# Side-chain swaps in a minibinder against an IS110 family transposase

The target is an IS110 family transposase from an unclassified Clostridium, possibly a single domain of it.

Target sequence: MKGEGQLMIYVGIDVASTKHDCFIVNSEGEVIEEVFTIANNKAGFEKLLSKIPKVNKSKIKIGLESTGHYSNNIRNYLYEKGFNLVVLNPLSTNLYRKAQTLRKTKTDKIDAKMIAKILHTEDHKPYTNIIPYKRD

Starting binder sequence: SNKEEYLATVTDPSGKIYYVLIIVKKEKVLGPDYYRFNIKAYMFDKNGNFLKSLDTDEDIDEKDILPILYEIVWILYILVNQ

The two are predicted to dock like this:
Amino acid sequence: MKGEGQLMIYVGIDVASTKHDCFIVNSEGEVIEEVFTIANNKAGFEKLLSKIPKVNKSKIKIGLESTGHYSNNIRNYLYEKGFNLVVLNPLSTNLYRKAQTLRKTKTDKIDAKMIAKILHTEDHKPYTNIIPYKRD
Amino acid sequence: SNKEEYLATVTDPSGKIYYVLIIVKKEKVLGPDYYRFNIKAYMFDKNGNFLKSLDTDEDIDEKDILPILYEIVWILYILVNQ
Repeated sequence: MKGEGQLMIYVGIDVASTKHDCFIVNSEGEVIEEVFTIANNKAGFEKLLSKIPKVNKSKIKIGLESTGHYSNNIRNYLYEKGFNLVVLNPLSTNLYRKAQTLRKTKTDKIDAKMIAKILHTEDHKPYTNIIPYKRD
Repeated sequence: SNKEEYLATVTDPSGKIYYVLIIVKKEKVLGPDYYRFNIKAYMFDKNGNFLKSLDTDEDIDEKDILPILYEIVWILYILVNQ
């Protein structure tokens, strides 16, 4: 009960030229909004805003890849509205795509759901220890 | 030697444990301290069951090996828990 008011909200945005796919999840992994599409215009951006929970913006992280000019309109809009925008680390996104090439035919881009998951995991990082491994 | 092996232990916030075996091979000299490394990483649960792997070539300075291994382990963790 008390943890619900302190939940983070993670919004993943898969940017494209004319439209964007969006996904919203909270810090407990509960899907707030399954994948939905918005137009790359003010009406589309307002649709996104209507689906984001009305909580303090400090509890909301919005993630996207910043690859080219197609993200400029939505980034400017969200920035002017005061949202916390997180541009994904290119190393992370490249490694994700490489991990998906097990069959060598999968060159898929990162989708909105995966972007939201990356944001969630950044806030809930595992403890990792790496040491040299020697066989005896 | 052109081959180095590493073992990562990953403990998530719920206490779940994973192991990652990482094999790093220096494949090509590109400049002073700058090489093409092939990195293969294999993630297992605590009982030794294989979960996920990643195979990547990275053109980096040797000093960046450890940082990139942490990133690889992190990505594998994300993929296994999606």

All structures and changes in binding described here are computed predictions, not measurements.

## 1. Glu5Gln + Tyr77Val

What does Glu5Gln + Tyr77Val in the binder do to binding?

Result: Predicted binding stays about the same, so the starting design remains the parent, the design on which mutants are built.

On the binder's first strand, Gln5 keeps the backbone hydrogen bond and packing with target Tyr133 but, being neutral, loses the salt bridge to target Arg135. On the helix, the smaller Val77 still touches target Pro126 but no longer reaches Thr121. Neither lost contact appears essential.

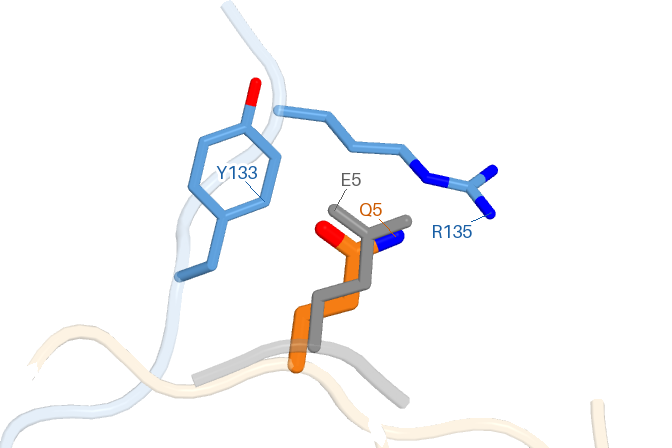
Glu5Gln beside target Tyr133 and Arg135, with the old side chain gray, the new one orange and target residues blue. In every panel, a dashed line is a polar contact in that particular model; the text goes by what most predictions agree on, which may be fewer bonds.

## 2. Asp55Glu

Does Asp55Glu strengthen the binder's hold on the target?

Result: No, modelled binding stays roughly where it was, and the parent is kept.

The swap lengthens an acidic side chain on the fourth strand, and neither version makes lasting contact with the target. The salt bridge from binder Glu5 to target Arg135 disappears, again at no evident cost.

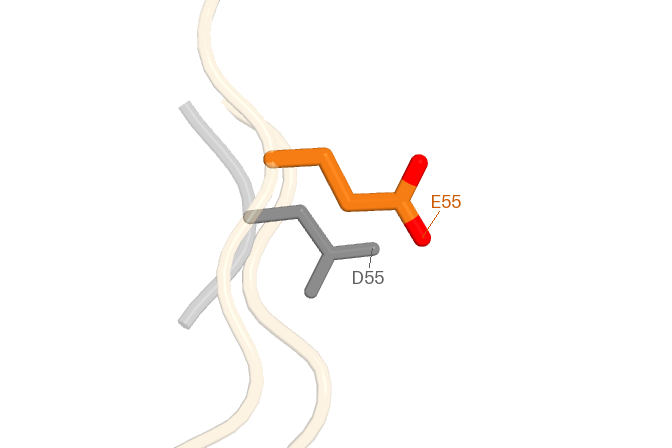
Asp55Glu, with no target residue near enough to draw.

## 3. Glu71Phe + Trp74Asn

Is Glu71Phe + Trp74Asn tolerated without loss of affinity?

Result: No, predicted affinity falls, and the mutant is set aside.

On the binder's helix, Glu71 lies against target Leu91, Ser92 and Leu95 and hydrogen-bonds to the serine. Phenylalanine cannot form that bond and meets only Leu95. Binder Trp74 covers target Ile118, Thr121, Glu122 and Lys125, whereas the small, polar asparagine merely grazes the surface. Either swap could be responsible.

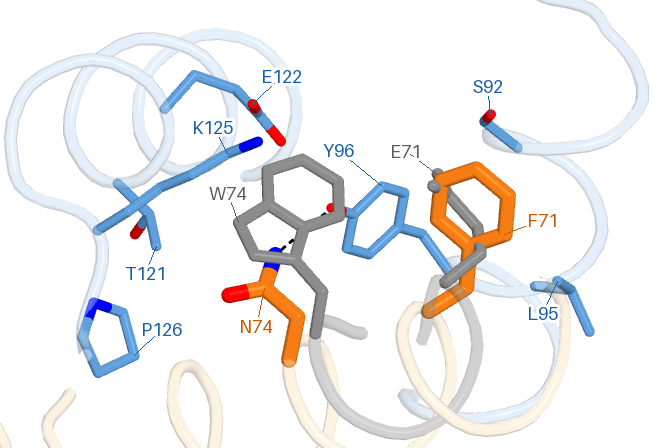
Glu71Phe + Trp74Asn among target Ser92, Leu95, Tyr96, Thr121, Glu122, Lys125 and Pro126.

## 4. Ile23Arg + Leu79Ile

How would Ile23Arg + Leu79Ile change engagement with the target?

Result: It strengthens predicted engagement, and this mutant becomes the parent.

Near the end of the binder's helix, Leu79 touches only target Tyr96, while Ile79, branched closer to the backbone, also meets Ala99 and Gln100. Position 23, on the second strand, has no stable contact before or after. Elsewhere, binder Lys52 gains a hydrogen bond to the backbone of target Ala99, while binder Ile22 and Asp57 lose their contacts. A closer fit at 79 is plausible, but the credit cannot be divided between the swaps.

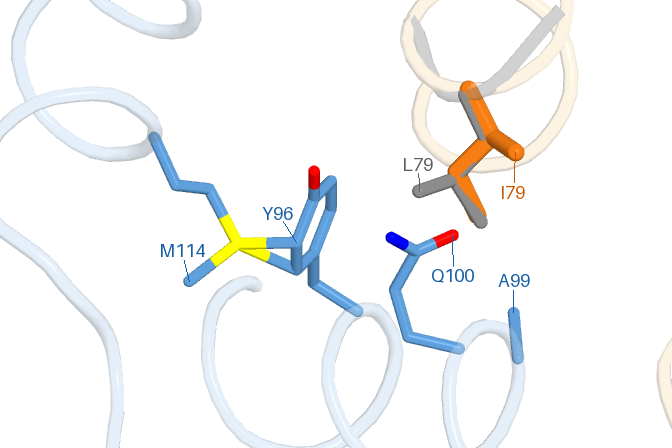
Leu79Ile with target Tyr96, Ala99, Gln100 and Met114.

## 5. Leu21Ile + Tyr77Gln

Should Leu21Ile + Tyr77Gln go into an affinity-maturation round?

Result: No; it is predicted to undermine binding severely, so the parent stays.

In the parent, Leu21 on the second strand rests on target Tyr133, and the ring of Tyr77 lies on target Thr121 and Pro126. The mutant cannot be placed reliably on the target, leaving no new contacts to interpret. Polar glutamine may replace the ring poorly, though altered branching at 21 could also matter.

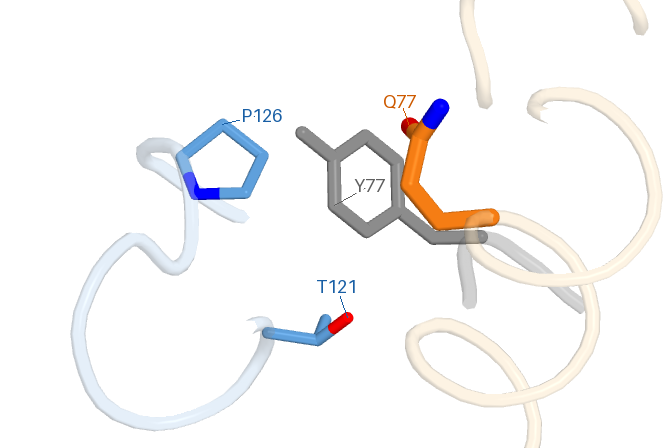
Tyr77Gln next to target Thr121 and Pro126.

## 6. Leu69Met + Trp74Glu

Is binding diminished in the Leu69Met + Trp74Glu mutant?

Result: Yes, computed binding is diminished, and neither swap is kept.

Helix position 69 touches target Ile130 as either leucine or methionine. Binder Trp74, which in this parent lies against target Glu122 and Pro126, gives way to a negative charge close to Glu122. Repulsion in place of aromatic packing is the likelier cause, although that swap is not tested alone.

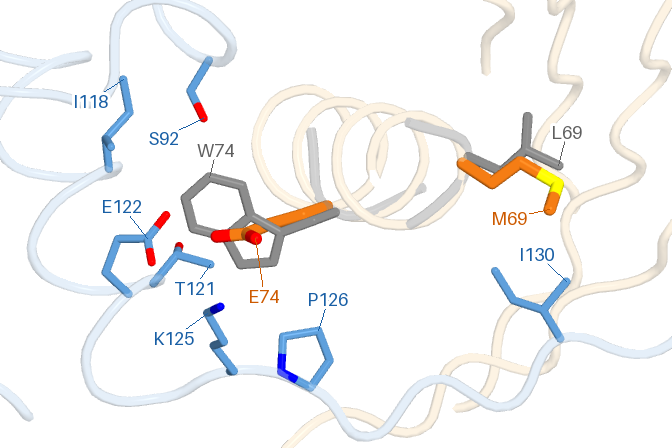
Leu69Met + Trp74Glu with target residues including Thr121, Glu122, Pro126 and Ile130.

## 7. Glu4Asp + Ile75Arg

How does Glu4Asp + Ile75Arg change binding?

Result: It sharply erodes predicted binding, and the parent stands.

Position 4, on the first strand, has no persistent contact with either acid in place. Binder Ile75 nestles against Ser92, Leu95 and Tyr96 on a target helix, whereas arginine leaves Ser92 and Tyr96 and lies along Leu95 and Lys98. Several other contacts rearrange. A long, positive side chain probably suits this largely nonpolar patch poorly.

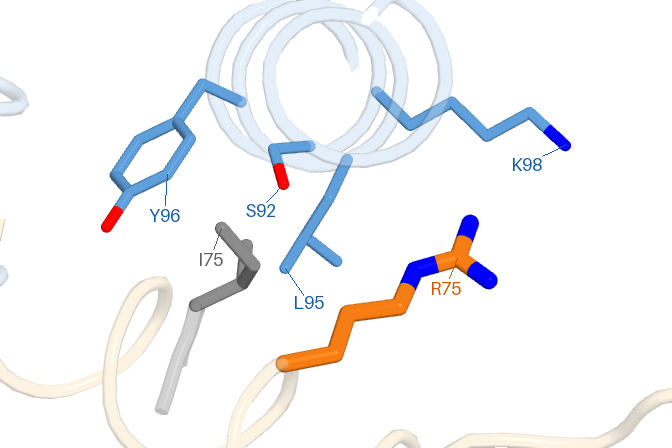
Ile75Arg beside target Ser92, Leu95, Tyr96 and Lys98.

## 8. Tyr70Lys + Ile72Val

Does Tyr70Lys + Ile72Val tighten the binder's grip?

Result: No, expected binding is about the same, and the parent is retained.

On the binder's helix, Lys70 gives up the tyrosine's contact with target Thr128 and its hydrogen bond to the backbone of target Ile130, yet still leans on Ile130. The shorter Val72 still reaches target Leu95. The remaining nonpolar contact may be enough.

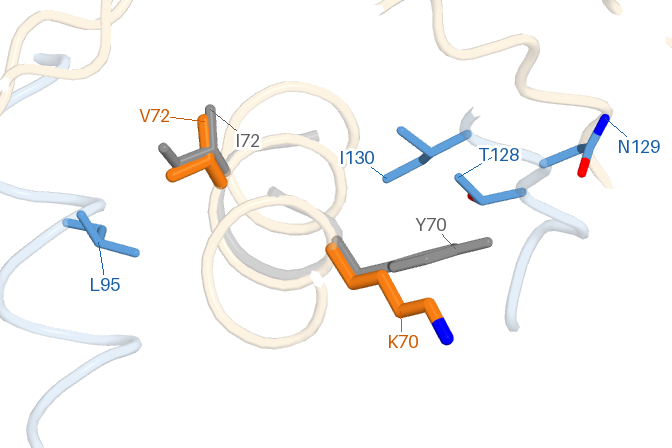
Tyr70Lys + Ile72Val with target Leu95, Thr128, Asn129 and Ile130.

## 9. Ile75Tyr

Can the binder take Ile75Tyr without losing affinity?

Result: No, modelled affinity drops, and the swap is discarded.

Tyrosine keeps the isoleucine's contacts with target Ser92, Leu95 and Tyr96 and adds hydrogen bonds to the serine's side chain and backbone. However, binder Leu54 and Thr56 come away from target Leu95, and binder Ile68 from target Leu91. The bulky ring seems to disturb its neighbours by more than the new bonds repay.

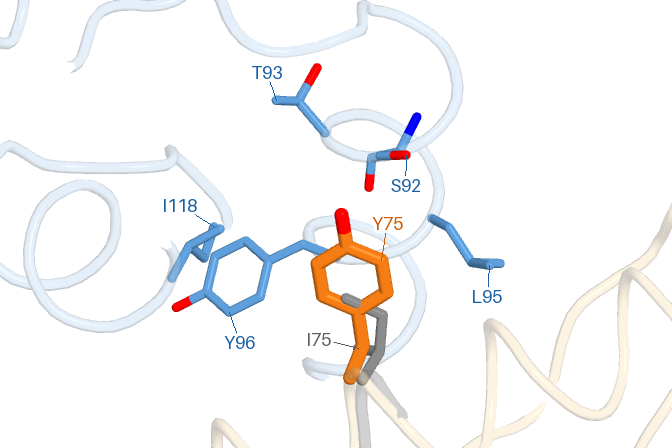
Ile75Tyr among target Ser92, Thr93, Leu95, Tyr96 and Ile118.

## 10. Leu69Ile + Tyr77Gly

What would Leu69Ile + Tyr77Gly do to engagement?

Result: It greatly weakens predicted engagement, so the parent is unchanged.

The parent's Leu69 touches target Ile130, and its Tyr77 touches target Thr121 and Pro126. No trustworthy bound arrangement emerges for the mutant. Glycine removes the side chain and tends to destabilize helices, which makes it the likelier cause, but Leu69Ile may contribute.

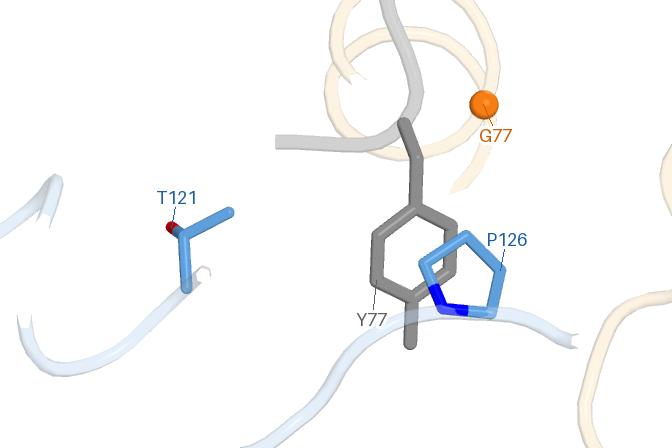
Tyr77Gly beside target Thr121 and Pro126.

## 11. Tyr77Phe

Does Tyr77Phe belong in an affinity-maturation round?

Result: It is optional; predicted binding seems unaffected, and the parent keeps tyrosine.

Phenylalanine lies on target Thr121 and Pro126 just as tyrosine does, so the hydroxyl looks dispensable. Valine is also tolerated here in mutant 1, while the glutamine and glycine mutants fare badly. Those all carry second swaps, but the pattern suggests a need for a hydrophobic side chain.

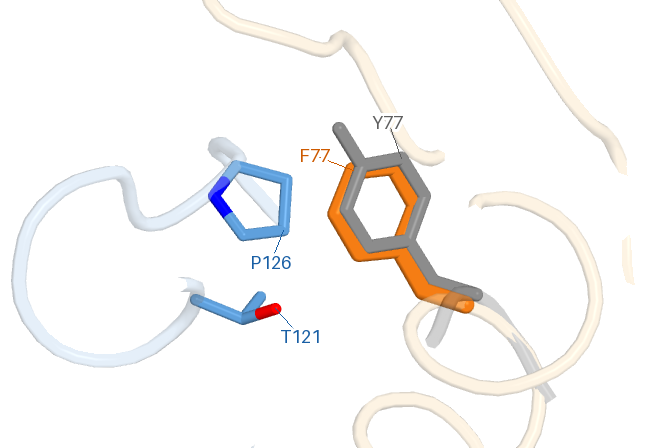
Tyr77Phe with target Thr121 and Pro126.

## 12. Glu4Tyr + Leu54Asp

Is binding reduced in the Glu4Tyr + Leu54Asp mutant?

Result: Yes, it is predicted to be weaker, and the parent stays.

Position 4 still makes no lasting contact. On the binder's fourth strand, Leu54 covers target Leu95 and Ala99, whereas aspartate only brushes target Leu102. Neighbouring binder residues Lys52 and Thr56 also lose their hydrogen bonds to the target. A charge facing this nonpolar patch probably loosens the strand's hold.

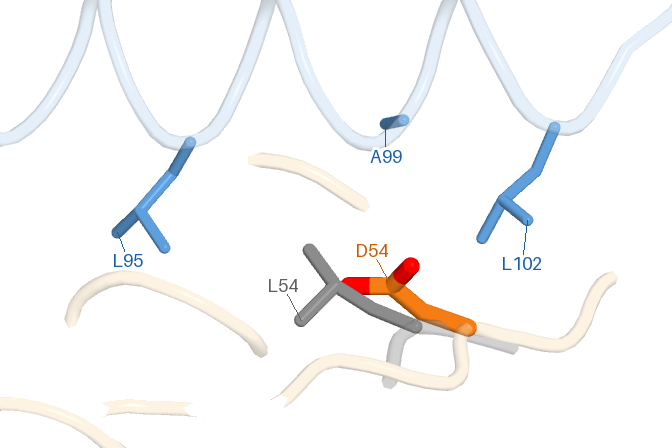
Leu54Asp near target Leu95, Ala99 and Leu102.

## 13. Glu71Asp

Briefly, how does Glu71Asp affect binding?

Result: It erodes computed binding and is not carried forward.

Binder Glu71 lies along target Leu91 and Leu95 and hydrogen-bonds to Ser92. Aspartate has the same charge but is a methylene shorter, and it scarcely reaches any of them. Charge alone is apparently not enough, and reach seems to matter.

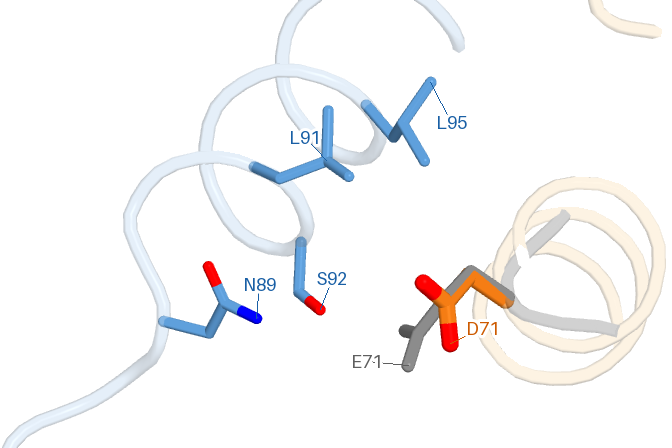
Glu71Asp with target Asn89, Leu91, Ser92 and Leu95.

## 14. Trp74Phe

Does Trp74Phe strengthen the hold on the target?

Result: Yes, predicted binding is far stronger, and this mutant becomes the parent.

Tryptophan touches target Glu122 and Pro126, while phenylalanine settles against Thr121 and Glu122. So modest a shift does not explain the size of the gain. The smaller ring may fit better while keeping the nonpolar surface that asparagine and glutamate lack.

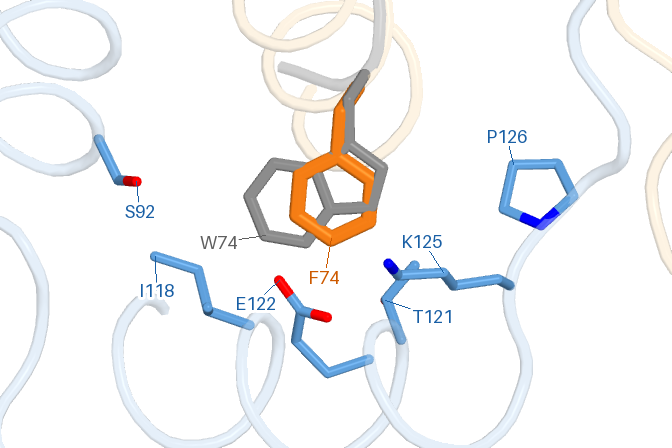
Trp74Phe among target Ser92, Ile118, Thr121, Glu122, Lys125 and Pro126.

## 15. Thr11Glu + Ile75Tyr

Is Thr11Glu + Ile75Tyr tolerated with affinity intact?

Result: No, the predicted loss of affinity is large, and the parent is kept.

On the first strand, Glu11 preserves the backbone hydrogen bond with target Tyr127. Binder Tyr75 keeps the isoleucine's partners and adds target Ile118, while binder Glu71 slips off target Leu91. Since Ile75Tyr is unfavorable alone in mutant 9, crowding at 75 is a reasonable suspicion.

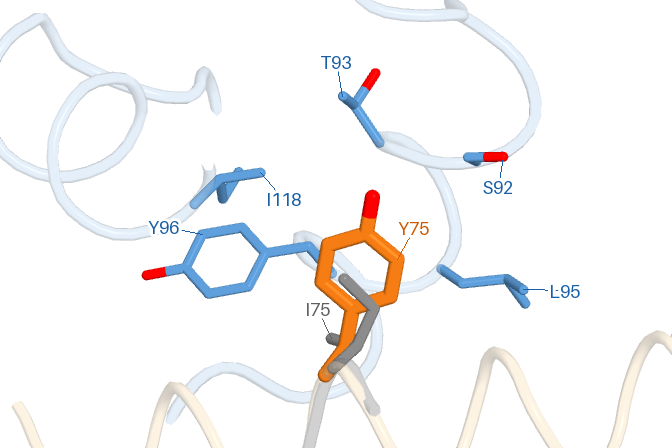
Ile75Tyr with target Ser92, Thr93, Leu95, Tyr96 and Ile118.

## 16. Thr11Glu

How would Thr11Glu alone alter engagement?

Result: It leaves modelled engagement about the same, and the parent stands.

The bond to target Tyr127 runs between backbones, so either residue can supply it. This points to Ile75Tyr as the main liability in the previous mutant.

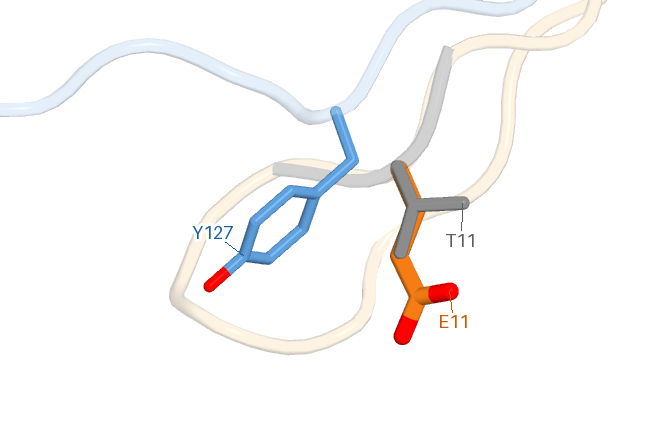
Thr11Glu beside target Tyr127.

## 17. Thr9Ile

Should Thr9Ile be taken into affinity maturation?

Result: It is optional; expected binding hardly moves, and the swap is not adopted.

Threonine and isoleucine are both beta-branched and suit a strand, and both keep the backbone hydrogen bond with target Asn129. Binder Glu5 gains a contact with target Arg135, without evident benefit.

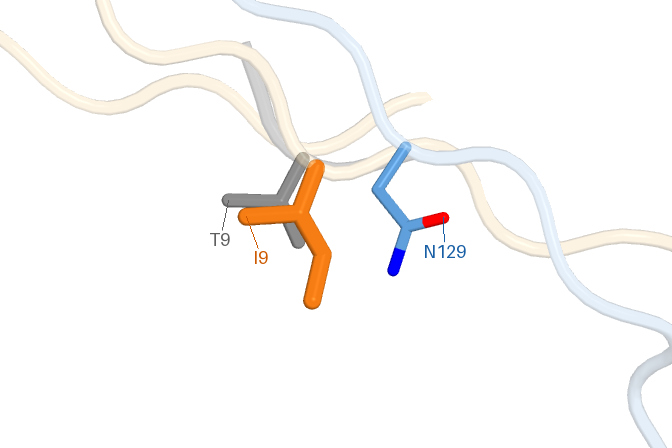
Thr9Ile beside target Asn129.

## What the target wants from a binder

The best design is mutant 14, which carries Ile23Arg + Trp74Phe + Leu79Ile and is predicted to bind far better than the starting design.

Final binder sequence: SNKEEYLATVTDPSGKIYYVLIRVKKEKVLGPDYYRFNIKAYMFDKNGNFLKSLDTDEDIDEKDILPILYEIVFILYIIVNQ

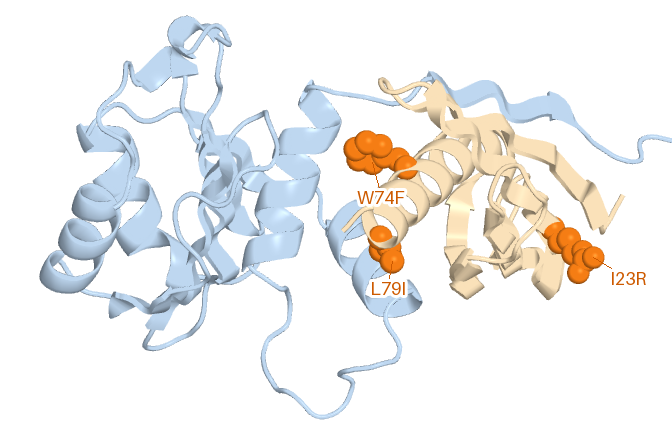
The whole final complex, with the target pale blue, the binder pale orange and side chains that differ from the start as orange spheres.

The predictions favor a binder strand that pairs with the target's, joining binder residues 5, 7, 9 and 11 to target Tyr133, Ile131, Asn129 and Tyr127. These bonds use the backbone, which probably explains the tolerance for the swaps tried at 5, 9 and 11.

Side chains matter more along the binder's helix. The predictions favor phenylalanine at 74, against target Thr121 and Glu122, and a hydrophobic residue at 77, against target Pro126. Facing the target helix from Leu91 to Ala99, they favor glutamate's reach at 71, compact isoleucine at 75 and, from the fourth strand, nonpolar leucine at 54. Isoleucine at 79 also fits, though its benefit is seen only together with Arg23.

On their own, shortening 71 to aspartate and enlarging 75 to tyrosine each reduce predicted binding. Paired swaps suggest also avoiding charge at 54 or 75, asparagine or glutamate at 74, and glutamine or glycine at 77. Overall, the predictions favor well-sized nonpolar packing over added bulk or hydrogen bonds that come at a neighbour's expense.